Designing a nanobody against a PqqD family chaperone

The target was a PqqD family peptide modification chaperone from an Actinomycetes bacterium: MNTWKADDIPAASRQAAVAGEYGRYALLNLGDLAAPPLILRDTAGQLWELIDGRRTVSELVGVVADLFGVEAEDVEGRVVEFLGELEALGLVSAA

The starting nanobody, numbered sequentially along its chain, was: EVQLVESGGGLVQAGGSLRLSCVASGITGSSNVMAWYRQPPGNERDWVATILPIIISEADSVKGRFTVSRDNAKNTLYLQMNSLEPEDTATYYCWDFRNRIWGQGTLVTVSS

This is the structural model for those sequences.
């Protein structure tokens, strides 16, 4: 599992199928059809929408910090961990 | 050798509460993305909730009644179920996305 750096730009993996809209998403790694889809609702769906291939990790951390009403330093580790988990599931990659 | 074991199911009257546990053993990697599913008798497995490093996501039908939590020191995922209804009757399963494994399930029966 790669460590995401501040200047990296996360995006949906080319192997990811995404169904849904408006904060309601089902994500499926097309290389692993035996797994159930990862279902994201509400704030988790909003976080997925921010992974758009146009924001750096640093910018994403800033938006997440604003959403949770905390400082960027307080959530950076969790955002990096979140991206790492989605990458390990084949759902996110660097753009 | 990776294994997920659910427990805490049983018979409860409508309006009651139960707490389910999903204990992971033999895990050598991350178990940070997990989910609860349930399978009502004679039906397909339905999504209940997803837990991720920074957020929990829940099905609309259980919001306000069910709470997901995790104790990382014990490698245990919890599902606290309150205000139970007969429609909540199902076998409840946990799923670990990273390790790609289901638990064996624990039966919850809610009587009216």
């Amino acid at each position: 599992m790669n460590t995401w750096k501040a200047d990296d730009i996360p995006a949906a993996s080319r192997q990811a199928a995404v169904a849904g809209e408006y904060g309601r998403y089902a994500l499926l790694n097309l290389g692993d059809l035996a797994a159930p889809p990862l279902i994201l609702r509400d704030t988790a769906g909003q976080l997925w929408e921010l992974i758009d291939g146009r924001r750096t990790v640093s910018e994403l951390v800033g938006v997440v910090a604003d959403l949770f009403g905390v400082e960027a330093e307080d959530v950076e580790g969790r955002v990096v961990e979140f991206l790492g988990e989605l990458e390990a599931l084949g759902l996110v990659s660097a753009a | 050798e990776v294994q997920l074991v659910e427990s805490g199911g049983g018979l409860v009257q409508a309006g009651g509460s139960l707490r389910l546990s999903c204990v992971a053993s033999g895990i050598t990697g991350s178990s940070n993305v997990m989910a609860w599913y349930r399978q009502p008798p004679g039906n397909e497995r339905d999504w209940v909730a997803t837990i991720l490093p920074i957020i929990i996501s829940e099905a609309d039908s259980v919001k306000g009644r069910f709470t997901v939590s995790r104790d990382n020191a014990k490698n245990t995922l919890y599902l606290q179920m309150n205000s139970l209804e007969p429609e909540d009757t199902a076998t409840y399963y946990c799923w670990d996305f990273r390790n790609r494994i289901w638990g064996q399930g624990t039966l919850v029966t809610v009587s009216s």

All structures and outcomes here came from computed predictions, with no affinities measured.

The first variant combined V33T, I55N, F97M and R100T, and ranked far lower than the starting design. It had no reliable pose. The binder's V33 (CDR1) and F97 (CDR3) had both rested against target L89, I55 (CDR2) had covered target T43, A44, L47 and F68, and R100 (CDR3) had formed a salt bridge with target D32. Disturbing so much hydrophobic packing along with a charge pair was probably too costly.

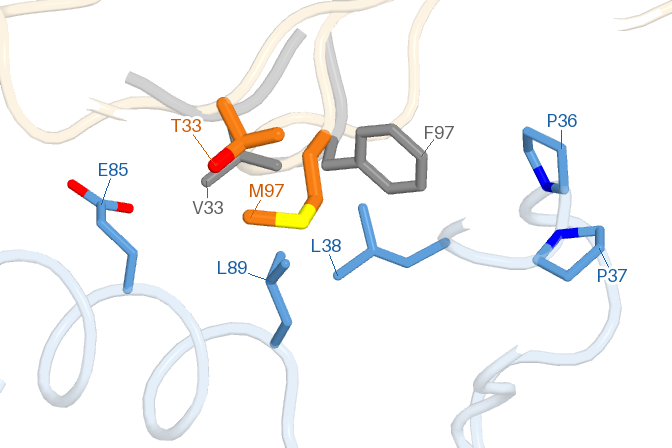
F97M and V33T laid onto the earlier pose near target P37, L38, E85 and L89, with old side chains gray, new ones orange and target residues blue. Here and below, any dashes link polar atoms that lie close in one sampled model; the text counts only contacts that most of the models share.

Replacing four CDR2 residues, with L52A, I54E, I55K and S57T, was predicted to be very damaging. No dependable pose emerged. The binder's L52 and I54 had packed against target F82, and S57 had hydrogen-bonded to the backbone of target R41. Shrinking a leucine and charging two isoleucines plausibly spoiled the fit to a largely nonpolar surface.

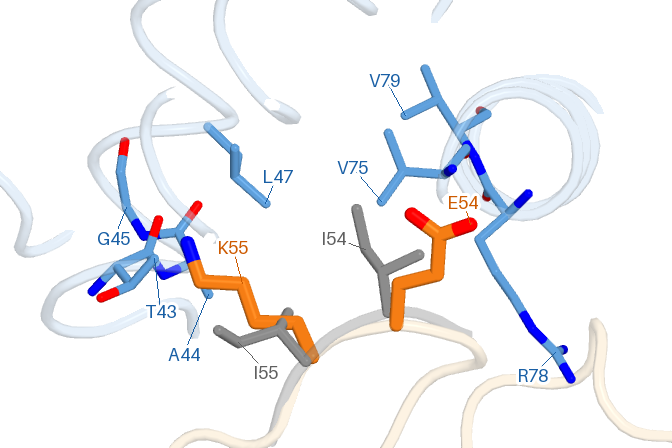
I54E and I55K laid onto the earlier pose near target T43, A44, L47 and R78.

With N32L alone in CDR1, the nanobody was expected to be a stronger binder. The asparagine had hydrogen-bonded to E81 and E85 on a target helix, whereas leucine simply packed against both. Glutamate has a nonpolar stem, and covering it may have been worth more than hydrogen bonds that water could also supply. This became the working design.

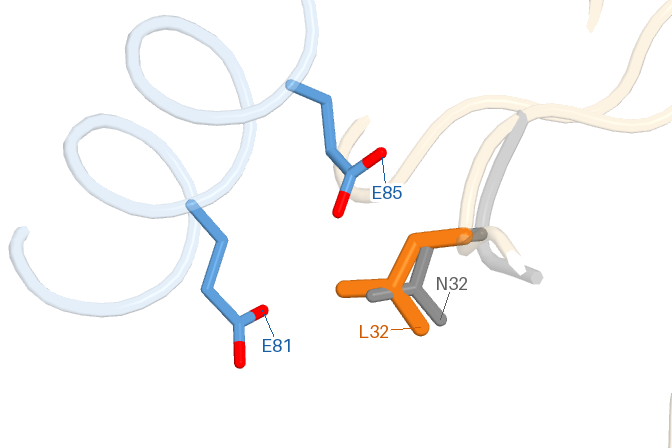
N32L beside target E81 and E85.

V33T on its own ranked lower and was dropped. Valine had packed against target E85 and L89. Threonine hydrogen-bonded to E85 but gave up that packing, and the binder's L52 lost contact with target L40. In this setting, the polar gain apparently did not cover the hydrophobic loss.

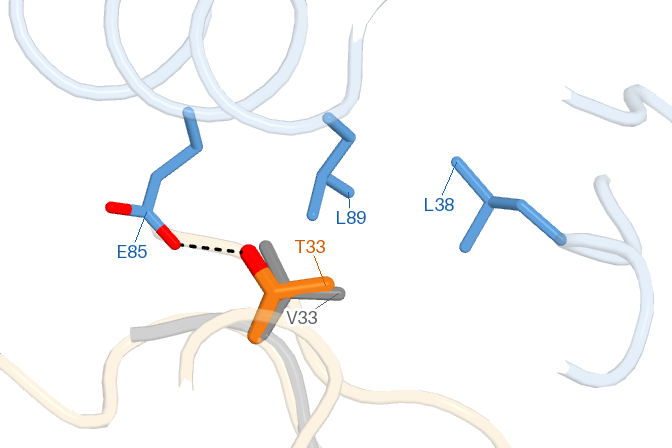
V33T among target L38, E85 and L89.

A variant carrying T50G, L52Y, P53G and S57R underperformed badly in silico. The model could not place it with confidence. In the working design, L52 touched target L38, L40 and F82, P53 lay against target E81 and F82, and S57 bonded to the target backbone at I39 and R41. Two glycines may have loosened CDR2 while the larger side chains crowded the target's strand.

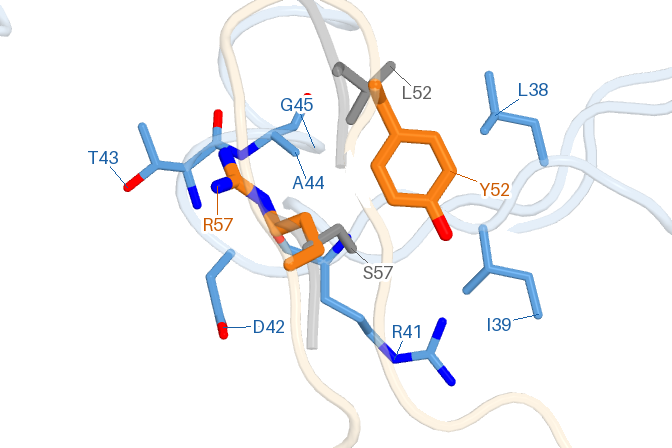
S57R and L52Y laid onto the earlier pose near target L38, I39, R41 and D42.

The single replacement S57N was predicted to be very harmful. Asparagine kept the hydrogen bond to the backbone of target R41 and packed against that residue, but lost the bond to I39. The binder's P53 gained a backbone hydrogen bond to target R78, yet V33, L52 and I55 lost contact with target L89, L38 and L47, respectively. Such scattered losses suggested that serine helped seat the whole binder.

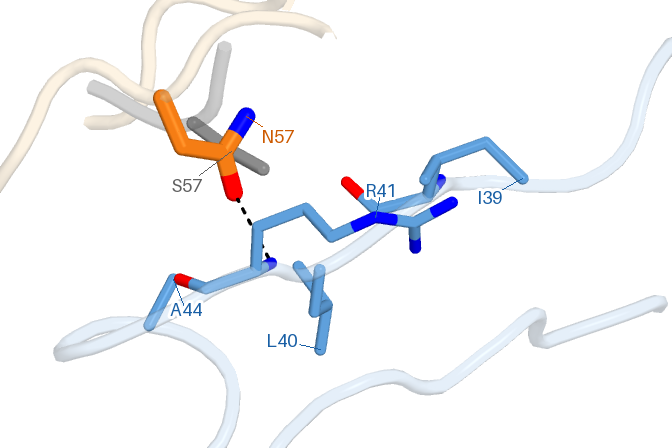
S57N beside target I39, L40, R41 and A44.

Together, V33T, L52V, P53A and E58Y outperformed the working design in silico. This time the binder's T33 bonded to target E85 while keeping its packing on L89, which may explain why it fitted better than before. V52 retained target L38 and F82 and traded L40 for E85, A53 kept only E81, and Y58 merely grazed R41 and D42. Elsewhere in the binder, T50 bonded to the backbone of target I39, S57 reached L40, I55 exchanged L47 for F82, and I54 lost F68 and F82. The smaller residues at 52 and 53 may have let CDR2 resettle, but no single replacement could be credited. All four were carried forward.

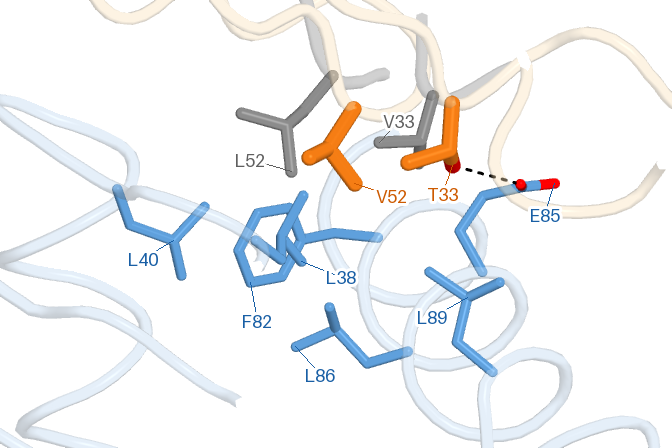
L52V and V33T near target L38, L40, F82, E85 and L89.

The combination T50F, V52W, A53N and R100N was expected to give a much weaker binder. It lacked a credible pose. Phenylalanine could not reproduce the hydroxyl bond from the binder's T50 to target I39, and asparagine could not supply R100's salt bridge to target D32. Two large rings near target L38 may also have been too much bulk.

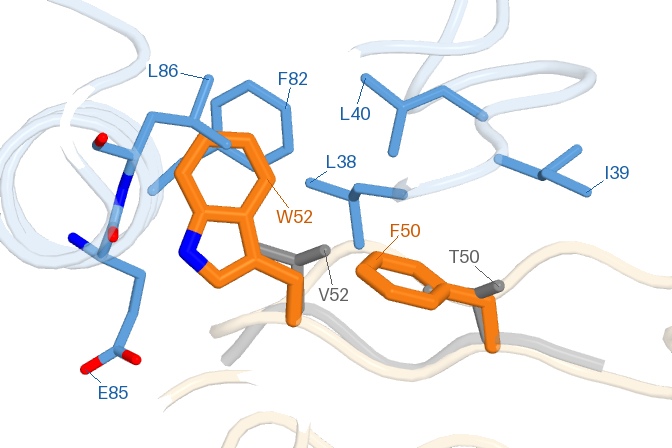
V52W and T50F laid onto the earlier pose near target L38, I39, L40 and F82.

L32W, V52F, I55L and S57W ranked lower as a set and were not kept. The binder's F52 added target L86 to its contacts, and L55 matched isoleucine's. W57 spread over target I39, L40, R41 and A44, but its hydrogen bond moved from the R41 backbone to I39, and the binder's T50 lost its own bond there. W32 made no lasting contact, where leucine had touched target E85. The extra packing seemingly did not make up for those losses.

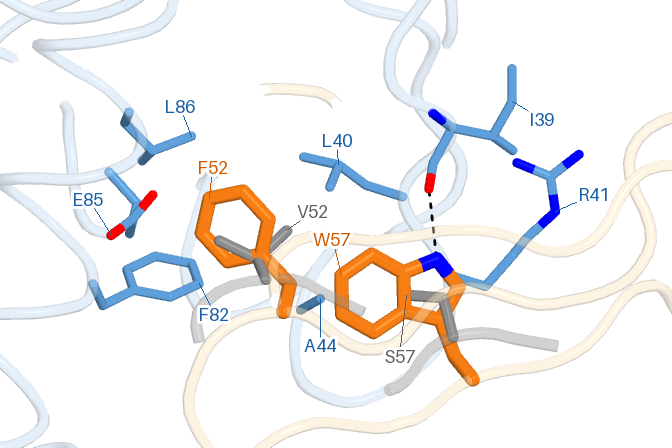
S57W and V52F near target I39, L40, R41, F82 and L86.

Introducing S30Y, T50I, S57R and R98W was predicted to be severely damaging. The binding arrangement could not be resolved. The binder's S30 had only brushed target E85, but R98 had formed a salt bridge with it, and T50 and S57 had both bonded to the target backbone. Changing those two small hydroxyl residues together was a plausible cause, though the replacements could not be separated.

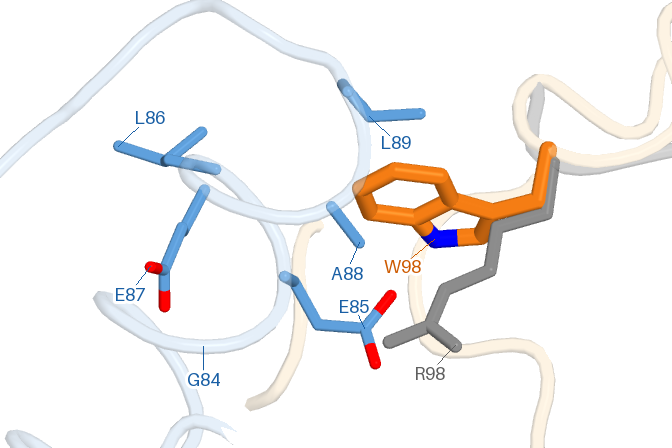
R98W laid onto the earlier pose near target E85, A88 and L89.

I55L by itself was predicted to be tolerated, with no real change in rank. Leucine covered target T43, A44 and F82 just as isoleucine had, so this patch seemed to accept either branching pattern. That also made I55L an unlikely cause of the earlier loss with the aromatic replacements. The working design kept isoleucine.

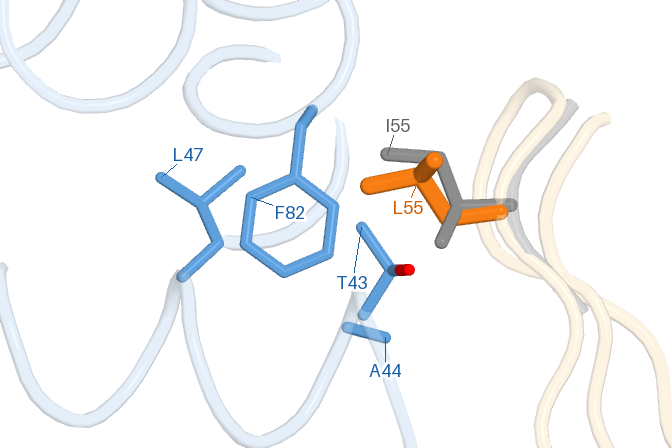
I55L among target T43, A44, L47 and F82.

A variant with S31G, I54G, I55L and R98N ranked higher and became the working design. The binder's G54 gave up most of its contact with target R78, N98 lost the salt bridge to target E85 and the packing on A88, and G31 hardly touched the target. The binder's L32 and V52 also lost their packing on E85. In return, L55 reached target R78, while A53 packed on F82 and made backbone hydrogen bonds to R78 and E85. Since I55L alone had been neutral, the gain probably needed the other replacements, perhaps because glycine let CDR2 lie closer to the helix.

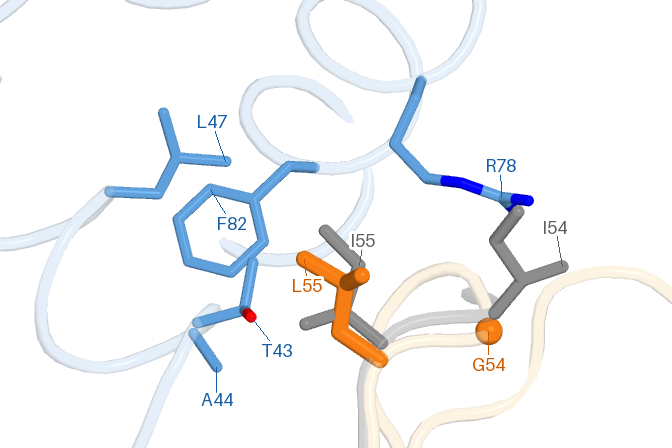
I55L and I54G near target T43, A44, R78 and F82.

G31N, T33K, V52N and S57E together fell far below the working design in the ranking. No trustworthy pose was found. Lysine might seem a good partner for target E85, but it replaced a compact threonine that both bonded to E85 and touched L89. Asparagine put a polar group where valine had met target L38 and F82, and glutamate replaced the serine at the target's backbone. Any of these could have contributed.

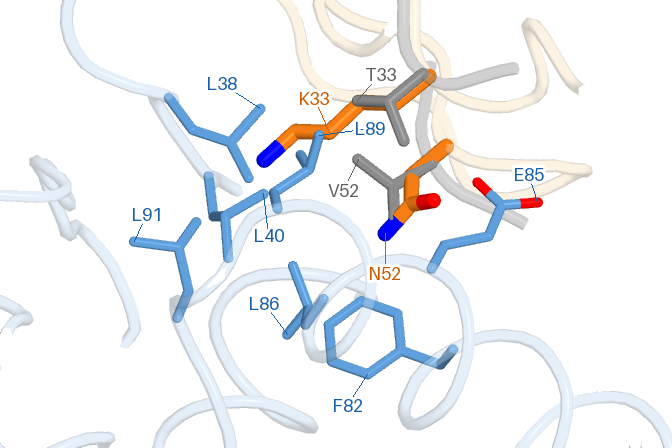
V52N and T33K laid onto the earlier pose near target L38, F82, E85 and L89.

L32Y was predicted to be harmless but no better, so leucine stayed. Tyrosine packed against target E85, which leucine by now only skimmed. The added contact brought no evident benefit, suggesting that this binder position had become peripheral.

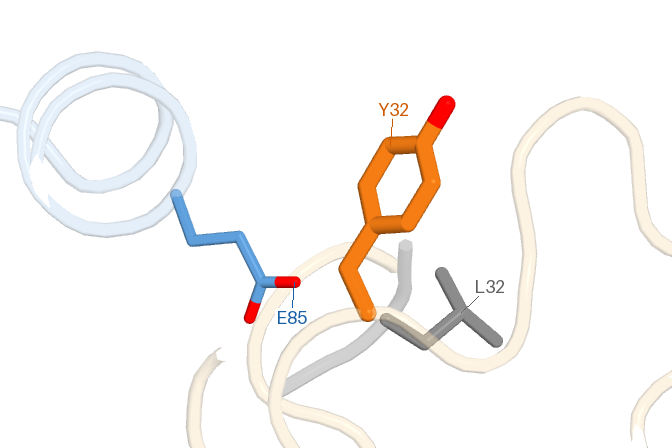
L32Y beside target E85.

With G54F, L55I, S57R and R100K, the nanobody was expected to be a far weaker binder. Its F54 reached target F68 and R78, K100 preserved the salt bridge to target D32, and its S30 and L32 gained contacts with the helix glutamates. However, I55 lost target T43 and R78, and R57 gave up the R41 backbone bond and L40 packing for contacts with D42 and T43. The binder's A53 also lost both backbone hydrogen bonds and its packing on target F82. The larger residues probably displaced CDR2 from its close fit.

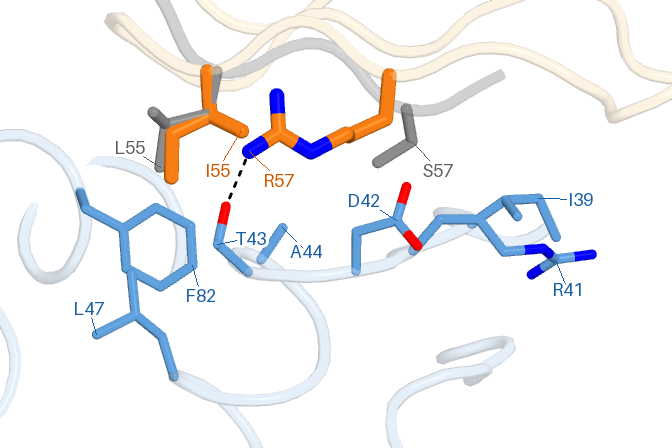
S57R and L55I near target R41, D42, T43, A44 and F82.

V52L ranked about level with the working design and was not adopted. Leucine kept target F82 and exchanged L38 for L40, E85 and L86. Either aliphatic residue seemed to serve this hydrophobic patch, and touching more of it gave no predicted advantage.

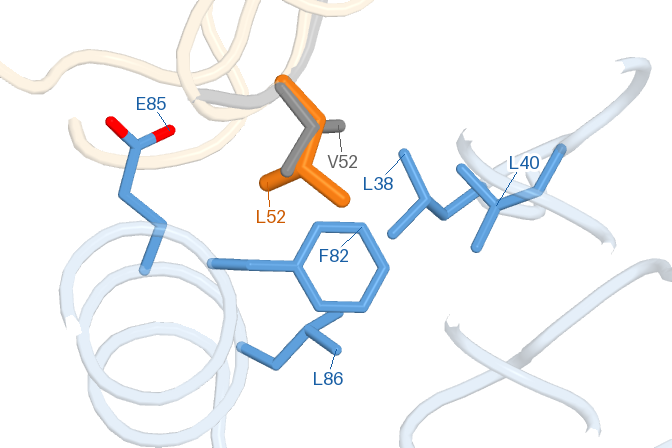
V52L among target L38, L40, F82, E85 and L86.

The best design overall carried S31G, N32L, V33T, L52V, P53A, I54G, I55L, E58Y and R98N. It ranked far higher than the start and had a confidently predicted interface: EVQLVESGGGLVQAGGSLRLSCVASGITGSGLTMAWYRQPPGNERDWVATIVAGLISYADSVKGRFTVSRDNAKNTLYLQMNSLEPEDTATYYCWDFNNRIWGQGTLVTVSS

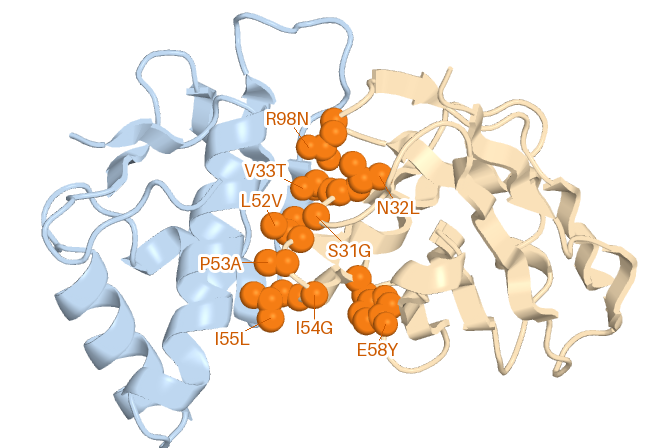
The final complex, with the target pale blue, the binder pale orange and side chains that differ from the start as orange spheres.

The predictions favored a compact CDR2 spanning the target's L38–L40 strand and the helix bearing F82. That meant valine or leucine at binder position 52 against target F82, and leucine or isoleucine at 55 against T43 and A44. The best arrangement had alanine at 53 and glycine at 54, with the backbone at 53 bonding to target R78 and E85. Small hydroxyl residues suited binder positions 50 and 57, bonding to the target backbone at I39 and R41. Threonine at 33 was favored only in a combination where it reached both target E85 and L89.

Around that core, the best design kept aromatic packing from binder Y37, W95, F97 and W102 over target A35 to L38, and from W47 on target I39 and R41. It also kept salt bridges from binder D60, K63 and R100 to target R24, D42 and D32, respectively. None of these was tested alone, and the R98 salt bridge was dispensable in one combination.

Above all, the predictions argued against replacing the binder's S57, since every variant that did so ranked lower. They also disfavored combinations that put charged or polar side chains on the hydrophobic patches, or added bulk to CDR2 at the expense of its hydrogen bonds to the target.